How can a small protein cover a surface where greasy side chains lie among charged and hydrogen-bonding groups, spread across helix, strand and loop? That is the problem posed to a 77-residue minibinder by this target, a bacterial RelE/ParE family toxin from a type II toxin-antitoxin system. Nothing here is measured: all structures and outcomes are computed predictions.

Target sequence: MDIVIESTSGFEKDLDQLGKDDKAITVKKINDCASLFPTQKKHVYRKLHRFPLLSGLNGYESSLYTLKVSQKLRVILAINEDPIFGQVIFTLFRVVKCDDLAKTYQSIAKSLYQEISHHHDREIAQLS

Starting binder: MKKRPVVAIAIQPLEDELPEDEDDILPVRRWFYFPKDPNGPPKPENLSIIAIEIKVTKKEYDKLKEIGEKNKKELLQ

Co-folded model of the target and the binder:
Amino acid sequence: MDIVIESTSGFEKDLDQLGKDDKAITVKKINDCASLFPTQKKHVYRKLHRFPLLSGLNGYESSLYTLKVSQKLRVILAINEDPIFGQVIFTLFRVVKCDDLAKTYQSIAKSLYQEISHHHDREIAQLS
Amino acid sequence: MKKRPVVAIAIQPLEDELPEDEDDILPVRRWFYFPKDPNGPPKPENLSIIAIEIKVTKKEYDKLKEIGEKNKKELLQ
Repeated sequence: MDIVIESTSGFEKDLDQLGKDDKAITVKKINDCASLFPTQKKHVYRKLHRFPLLSGLNGYESSLYTLKVSQKLRVILAINEDPIFGQVIFTLFRVVKCDDLAKTYQSIAKSLYQEISHHHDREIAQLS
Repeated sequence: MKKRPVVAIAIQPLEDELPEDEDDILPVRRWFYFPKDPNGPPKPENLSIIAIEIKVTKKEYDKLKEIGEKNKKELLQ
């Protein structure tokens, strides 16, 4: 099982705005989760939290998670197994203060999953 | 910001046994390639994968599986 950690421009911008110690702790916590995932998947998922999907997604569940990296900092990431290549991909979206977590998570979920759920719903409608 | 392909690539039942009746509901996981940055370049390195977990009829599952296999074939060319 190969683990791939992918970054986004939003995550890199957030990371660059952190102080040296906060940046180091953030990177360490992400790498720790990735290294544990192949053998301790349930333990990794216990550290992760998910908000309910937006009401406009009609109960769809997402692979978008939050990870506590310190008392004040949270990472928003997706974890997916790629069914074509068989690797597990950690996609890093943002690192934010805990006070900004819920708003930031919902913004990412809306911008990301709205297109995906709309695509799926259109396909379903065309099948009936 | 929405000009990049969102492409359904796979669907998998969450349970080992498939229902026989086309109207029966099954839980599935469905994967899509999507842009990791909505404002980023429309290039393969800006694509990642995301999944949703949903309930569909057996008939819908069969058709979505066909769509995913077609898209996967086009993507690997």

Substitutions are always in the binder, and each candidate is built on the best design so far.

## Candidate 1

Is it correct that Ile49 to Met outperforms the starting design in predicted binding? No, it underperforms. Ile49, in the binder's third strand, rests against target Asn80, Asp82, Pro83 and Ile89, and its backbone hydrogen-bonds to Asn80. With Met, no reliable binding arrangement emerges. A longer, more flexible side chain may fit this spot poorly.

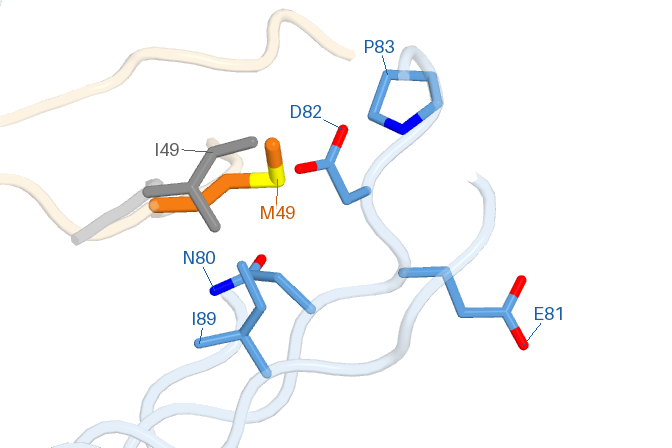
Ile49 to Met beside target Asn80, Asp82, Pro83 and Ile89, with the old side chain gray, the new orange and target residues blue. Only one of the repeated predictions is pictured each time, with dashes for its possible hydrogen bonds; the text follows the consensus of the predictions, so the two can differ.

## Candidate 2

Do Glu53 to Lys and Glu60 to Phe leave predicted binding increased, decreased or unchanged? Decreased. Binder Glu53 pairs backbone to backbone with target Glu61 despite their like charges, while helical Glu60 touches target Ile124 and Leu127. Reversing the charge looks attractive, but this candidate cannot be placed confidently, and neither substitution can be blamed alone.

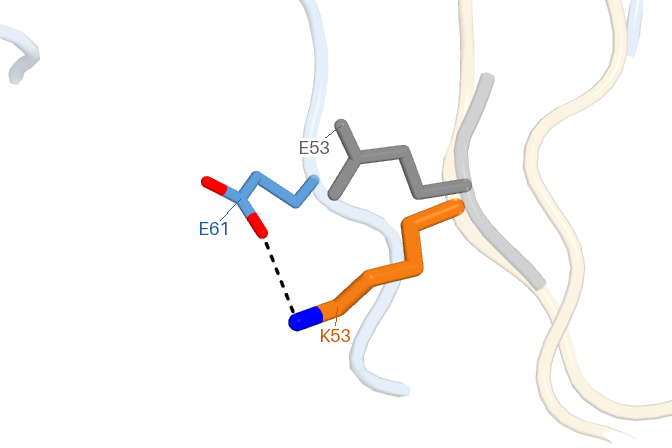
Glu53 to Lys beside target Glu61.

## Candidate 3

Is Trp31 to Met with Ala51 to Ser a predicted downgrade? No, essentially a lateral move. In the second strand, Met31 keeps tryptophan's contact with target Pro83 but loses its hydrogen bond to the target's Glu81 backbone. In the third, Ser51 bonds to target Ser63 and Asn80. The binder also shifts, so gains and losses may cancel.

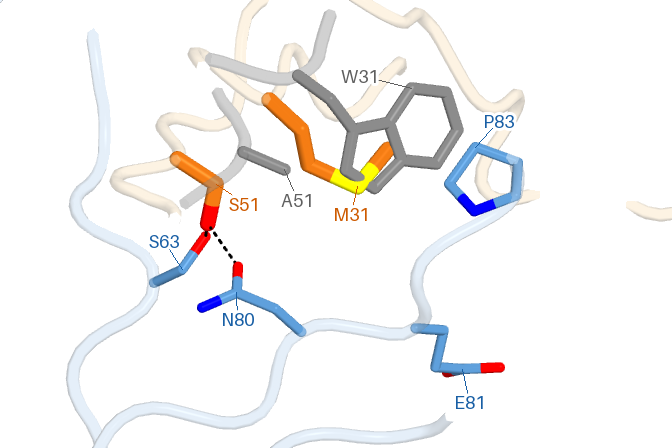
Trp31 to Met and Ala51 to Ser with target Ser63, Asn80, Glu81 and Pro83.

## Candidate 4

Do Arg30 to Leu and Leu47 to Tyr make a stronger or a weaker predicted binder? A far weaker one, with no dependable placement. Second-strand Arg30 hydrogen-bonds to target His120 and forms a salt bridge with Glu123, whereas binder Leu47 only grazes target Glu6. Losing arginine's polar contacts is a plausible cause, though the bulky tyrosine may contribute.

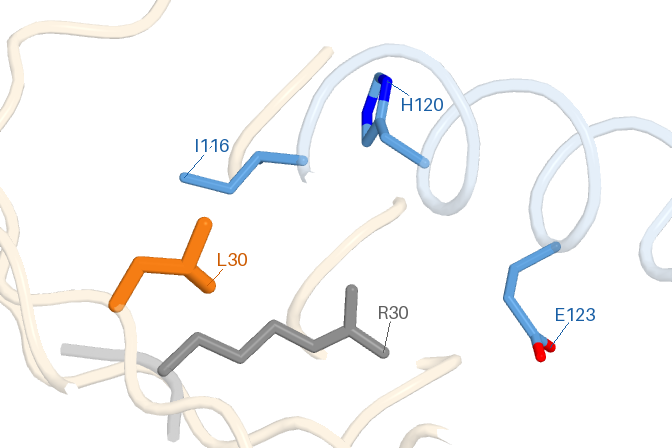
Arg30 to Leu near target Ile116, His120 and Glu123.

## Candidate 5

True or false: Ala51 to Ser alone favors predicted binding? False; it is essentially unaffected. Alanine's backbone already bonds to target Asn80. Serine adds a side-chain bond there and backbone bonds to target Ser63 and Tyr113, while binder Ile49 loses target Pro83. The new bonds may merely repay the cost of shedding water.

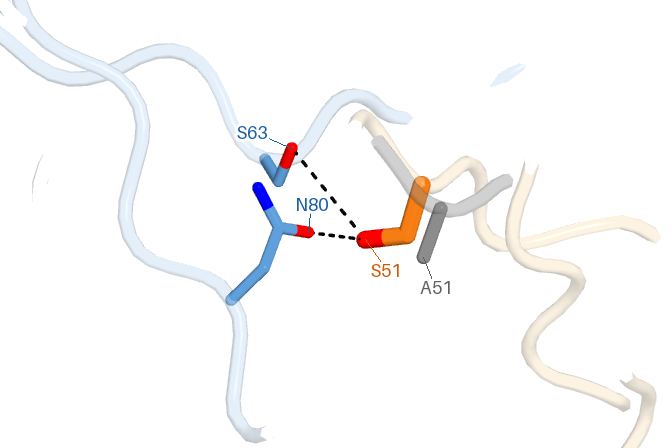
Ala51 to Ser beside target Ser63 and Asn80.

## Candidate 6

Does Ile67 to Val outperform the best design so far? No, predicted performance is on par. Both side chains only brush target Glu123 from the binder's helix, so the missing methyl group probably contributes little.

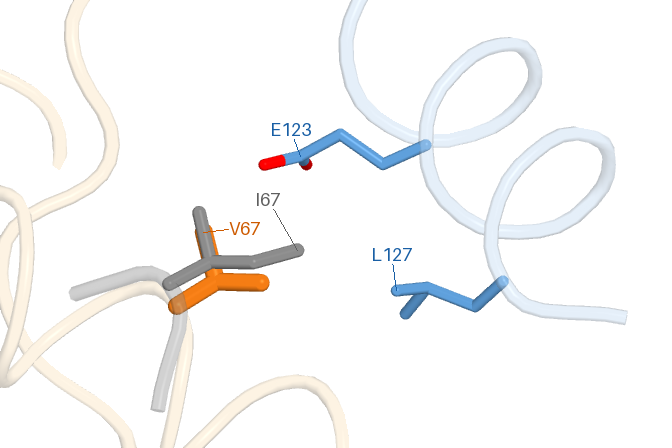
Ile67 to Val near target Glu123 and Leu127.

## Candidate 7

Is predicted binding increased, decreased or unchanged by Leu76 to Trp? About unchanged. Near the binder's C-terminus, either residue leans on target Phe85, and the larger ring finds no additional partner. The starting design remains the best so far.

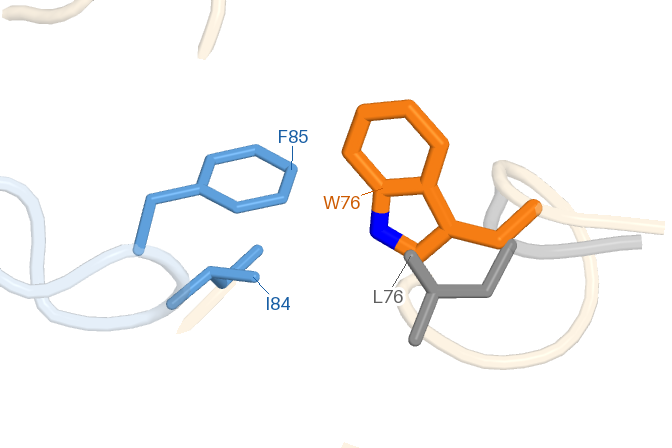
Leu76 to Trp beside target Ile84 and Phe85.

## Candidate 8

Should Ile9 to Val be considered a downgrade? No, a predicted upgrade, and it is carried forward. First-strand Ile9 presses on target Pro83 and Ile84, whereas valine scarcely reaches Ile84 and Glu123. Binder Pro44 and Leu47 now meet target Phe85, and binder Tyr33 settles against target Asp82, although binder Phe34 and Asp37 lose contacts. The smaller side chain may let this target loop seat better.

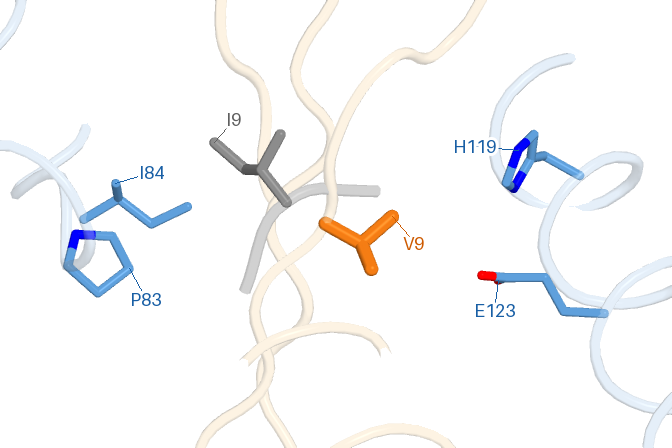
Ile9 to Val with target Pro83, Ile84, His119 and Glu123.

## Candidate 9

Which describes Val6 to Leu with Ile54 to Lys: a stronger predicted binder or a weaker one? A weaker one. Loop residue Leu6 keeps target His119 and adds Ile116. Third-strand Lys54 keeps target His120, bonds to Ser117 and pairs with Asp121. These gains do not explain the decline; partly burying a charge may be costly.

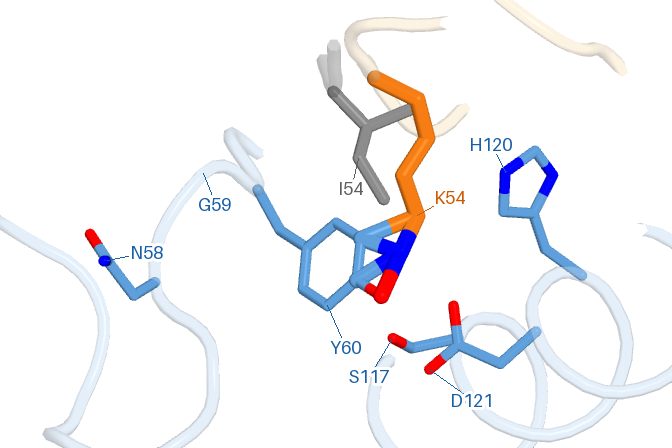
Ile54 to Lys among target Tyr60, Ser117, His120 and Asp121.

## Candidate 10

True or false: Val6 to His with Leu64 to His favors binding? False; it is predicted to disfavor binding strongly. His6 gains a hydrogen bond to target Glu115. Helical His64 gains one to target Glu123 but gives up leucine's contact with Leu127, and binder Arg30 loses its bond to target His120. The new polar contacts may be poor compensation, though the two substitutions cannot be separated.

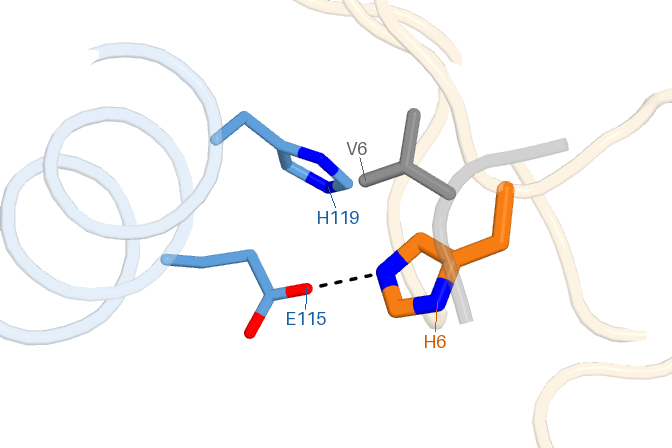
Val6 to His beside target Glu115 and His119.

## Candidate 11

Is it correct that Leu14 to Tyr with Ile50 to Val improves predicted binding? No, it underperforms badly. Binder loop position 14 has no lasting target contact either way. Third-strand Val50 keeps target Leu112 and adds Tyr113 and Ile116, while binder Ala51 loses a backbone bond to target Ser63. The contacts leave so large a drop unexplained.

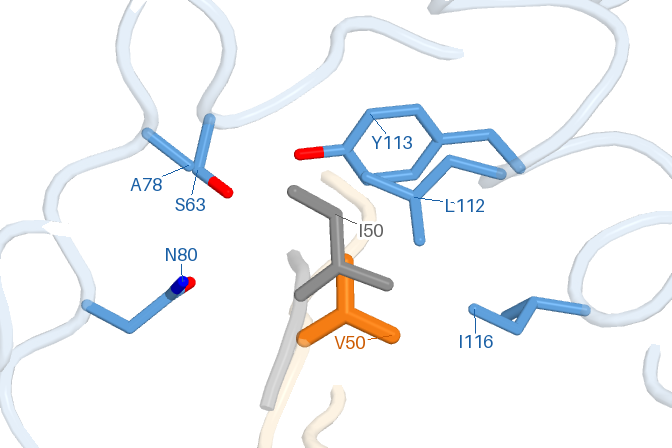
Ile50 to Val near target Leu112, Tyr113 and Ile116.

## Candidate 12

Do Val6 to Leu and Trp31 to Phe leave predicted binding increased, decreased or unchanged? Increased, and both are kept. Leu6 still touches target His119, while Phe31 retains target Pro83 and releases Asn80. Binder Gln12, Phe32 and Phe34 gain target Pro83, His120 and His119 respectively, although the third strand loses backbone bonds. The smaller ring may allow closer seating, but the credit belongs to the pair.

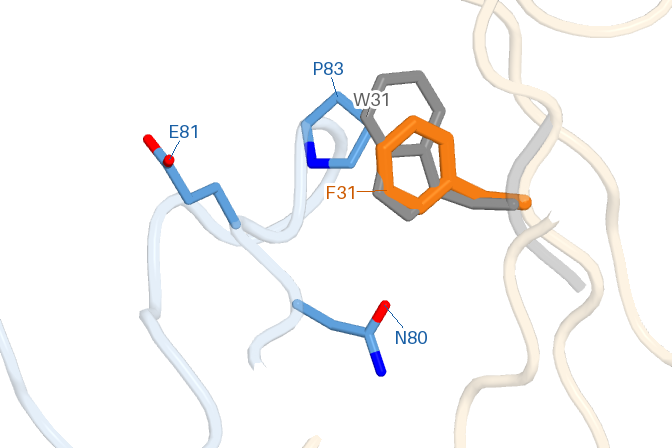
Trp31 to Phe beside target Asn80, Glu81 and Pro83.

## Candidate 13

Is Lys3 to Tyr with Ile52 to Leu a predicted downgrade? Yes, a large one. Loop residue Lys3 skims target His118, while tyrosine finds no steady partner. Third-strand Leu52 adds target Tyr60 and Tyr113 to Ile116, but the binder moves and its Arg4 loses a salt bridge to target Glu115. Leucine's different branching might drive that movement.

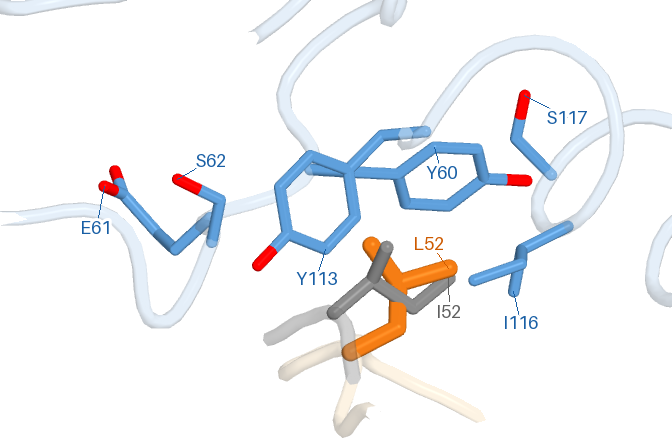
Ile52 to Leu among target Tyr60, Tyr113 and Ile116.

## Candidate 14

Does Gln12 to Val give a stronger or a weaker predicted binder? A much weaker one. First-strand Gln12 lies against target Pro83, and valine makes no stable contact. The salt bridge from binder Arg4 also goes, and binder Ala10 leaves target Ile84. Reach seems to matter more here than greasiness.

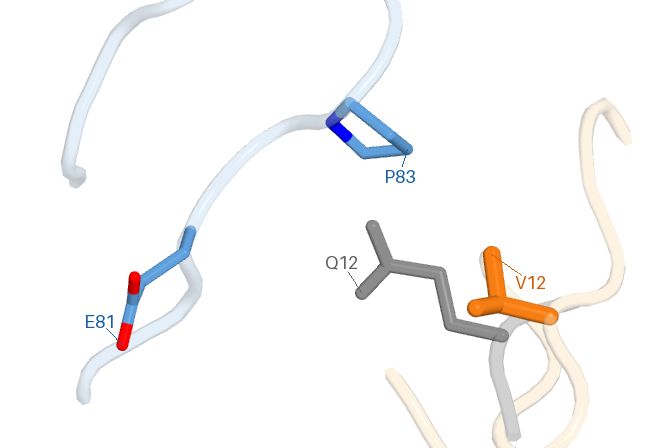
Gln12 to Val near target Glu81 and Pro83.

## Candidate 15

True or false: Ala51 to Ser with Glu60 to Ile favors predicted binding? True, and both are carried forward. Ser51 hydrogen-bonds to target Ser63 and Asn80, which alanine by now only grazes. Ile60 meets target Leu127 as glutamate does, but offers it a nonpolar partner. Serine alone is neutral in candidate 5, which hints at isoleucine, but the surrounding design has since changed.

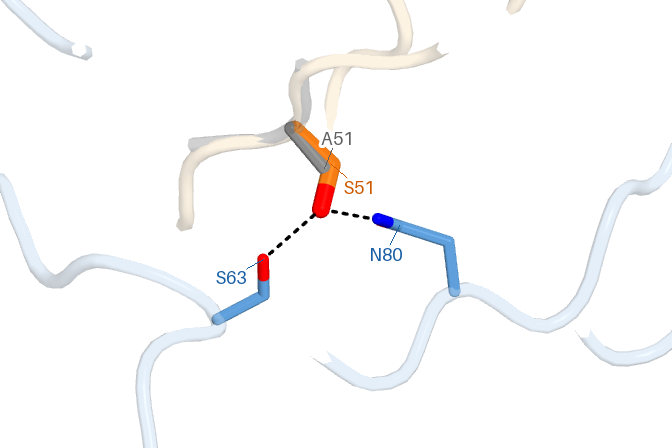
Ala51 to Ser with target Ser63 and Asn80.

## Candidate 16

Does Tyr33 to Ile with Ile60 to Met outperform the best design so far? No, it is predicted to fall far short. Second-strand Ile33 keeps target Ile84 but loses tyrosine's hydrogen bond and packing with Asp82. Met60 adds target Ile124 to Leu127, while binder Lys36 loses its salt bridge to target Glu6. The missing tyrosine is a likely, unproven cause.

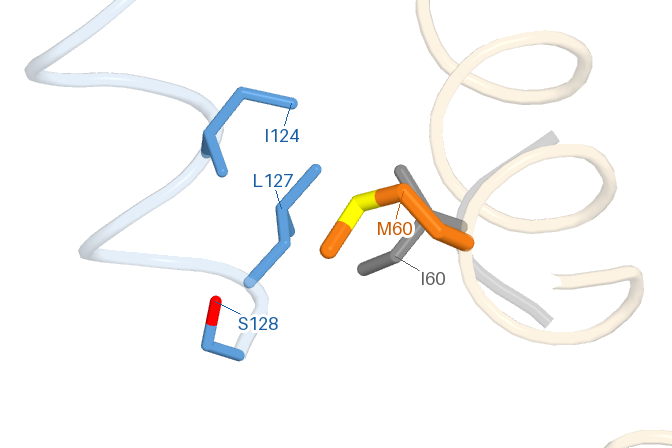
Ile60 to Met beside target Ile124, Leu127 and Ser128.

## What the target wants

Candidate 15 is the best overall and is predicted to bind far better than the start. It carries Val6 to Leu, Ile9 to Val, Trp31 to Phe, Ala51 to Ser and Glu60 to Ile.

Final binder: MKKRPLVAVAIQPLEDELPEDEDDILPVRRFFYFPKDPNGPPKPENLSIISIEIKVTKKIYDKLKEIGEKNKKELLQ

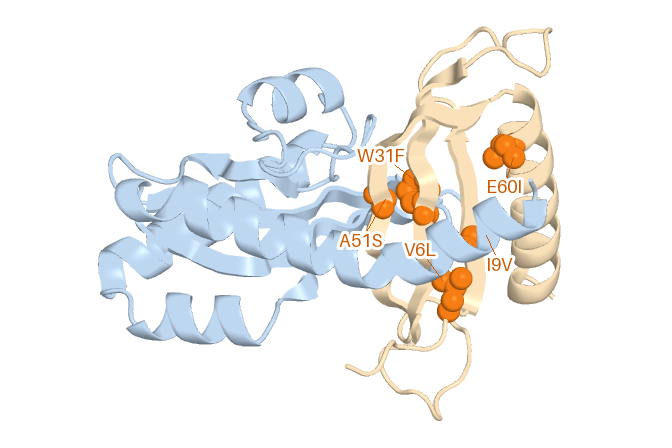
The final complex, with the target pale blue, the binder pale orange and the substituted side chains as orange spheres.

The predictions favor a third strand that combines branched hydrophobic side chains with hydrogen bonds. Binder Ile49 meets target Asn80 and Ile89; Ile50, Ile52 and Ile54 together cover target Leu112, Ile116 and Tyr60; and Ser51 and Glu53 supply polar links. Around the target's Asp82 to Phe85 loop, they favor a compact Val9, a long Gln12 and aromatic Phe31 and Tyr33. Along the target's helix, they favor Arg30 for charge pairing and nonpolar contact from binder Leu6, Phe32, Phe34, Ile60 and Leu64.

They argue directly against Met49 and Val12 in the binder. Less certainly, because the evidence comes from pairs, they discourage removing Arg30 or Tyr33, reshaping Ile50 or Ile52, and placing lysine at 53 or 54 or histidine at 6 and 64. Extra contacts alone do not ensure better predicted binding.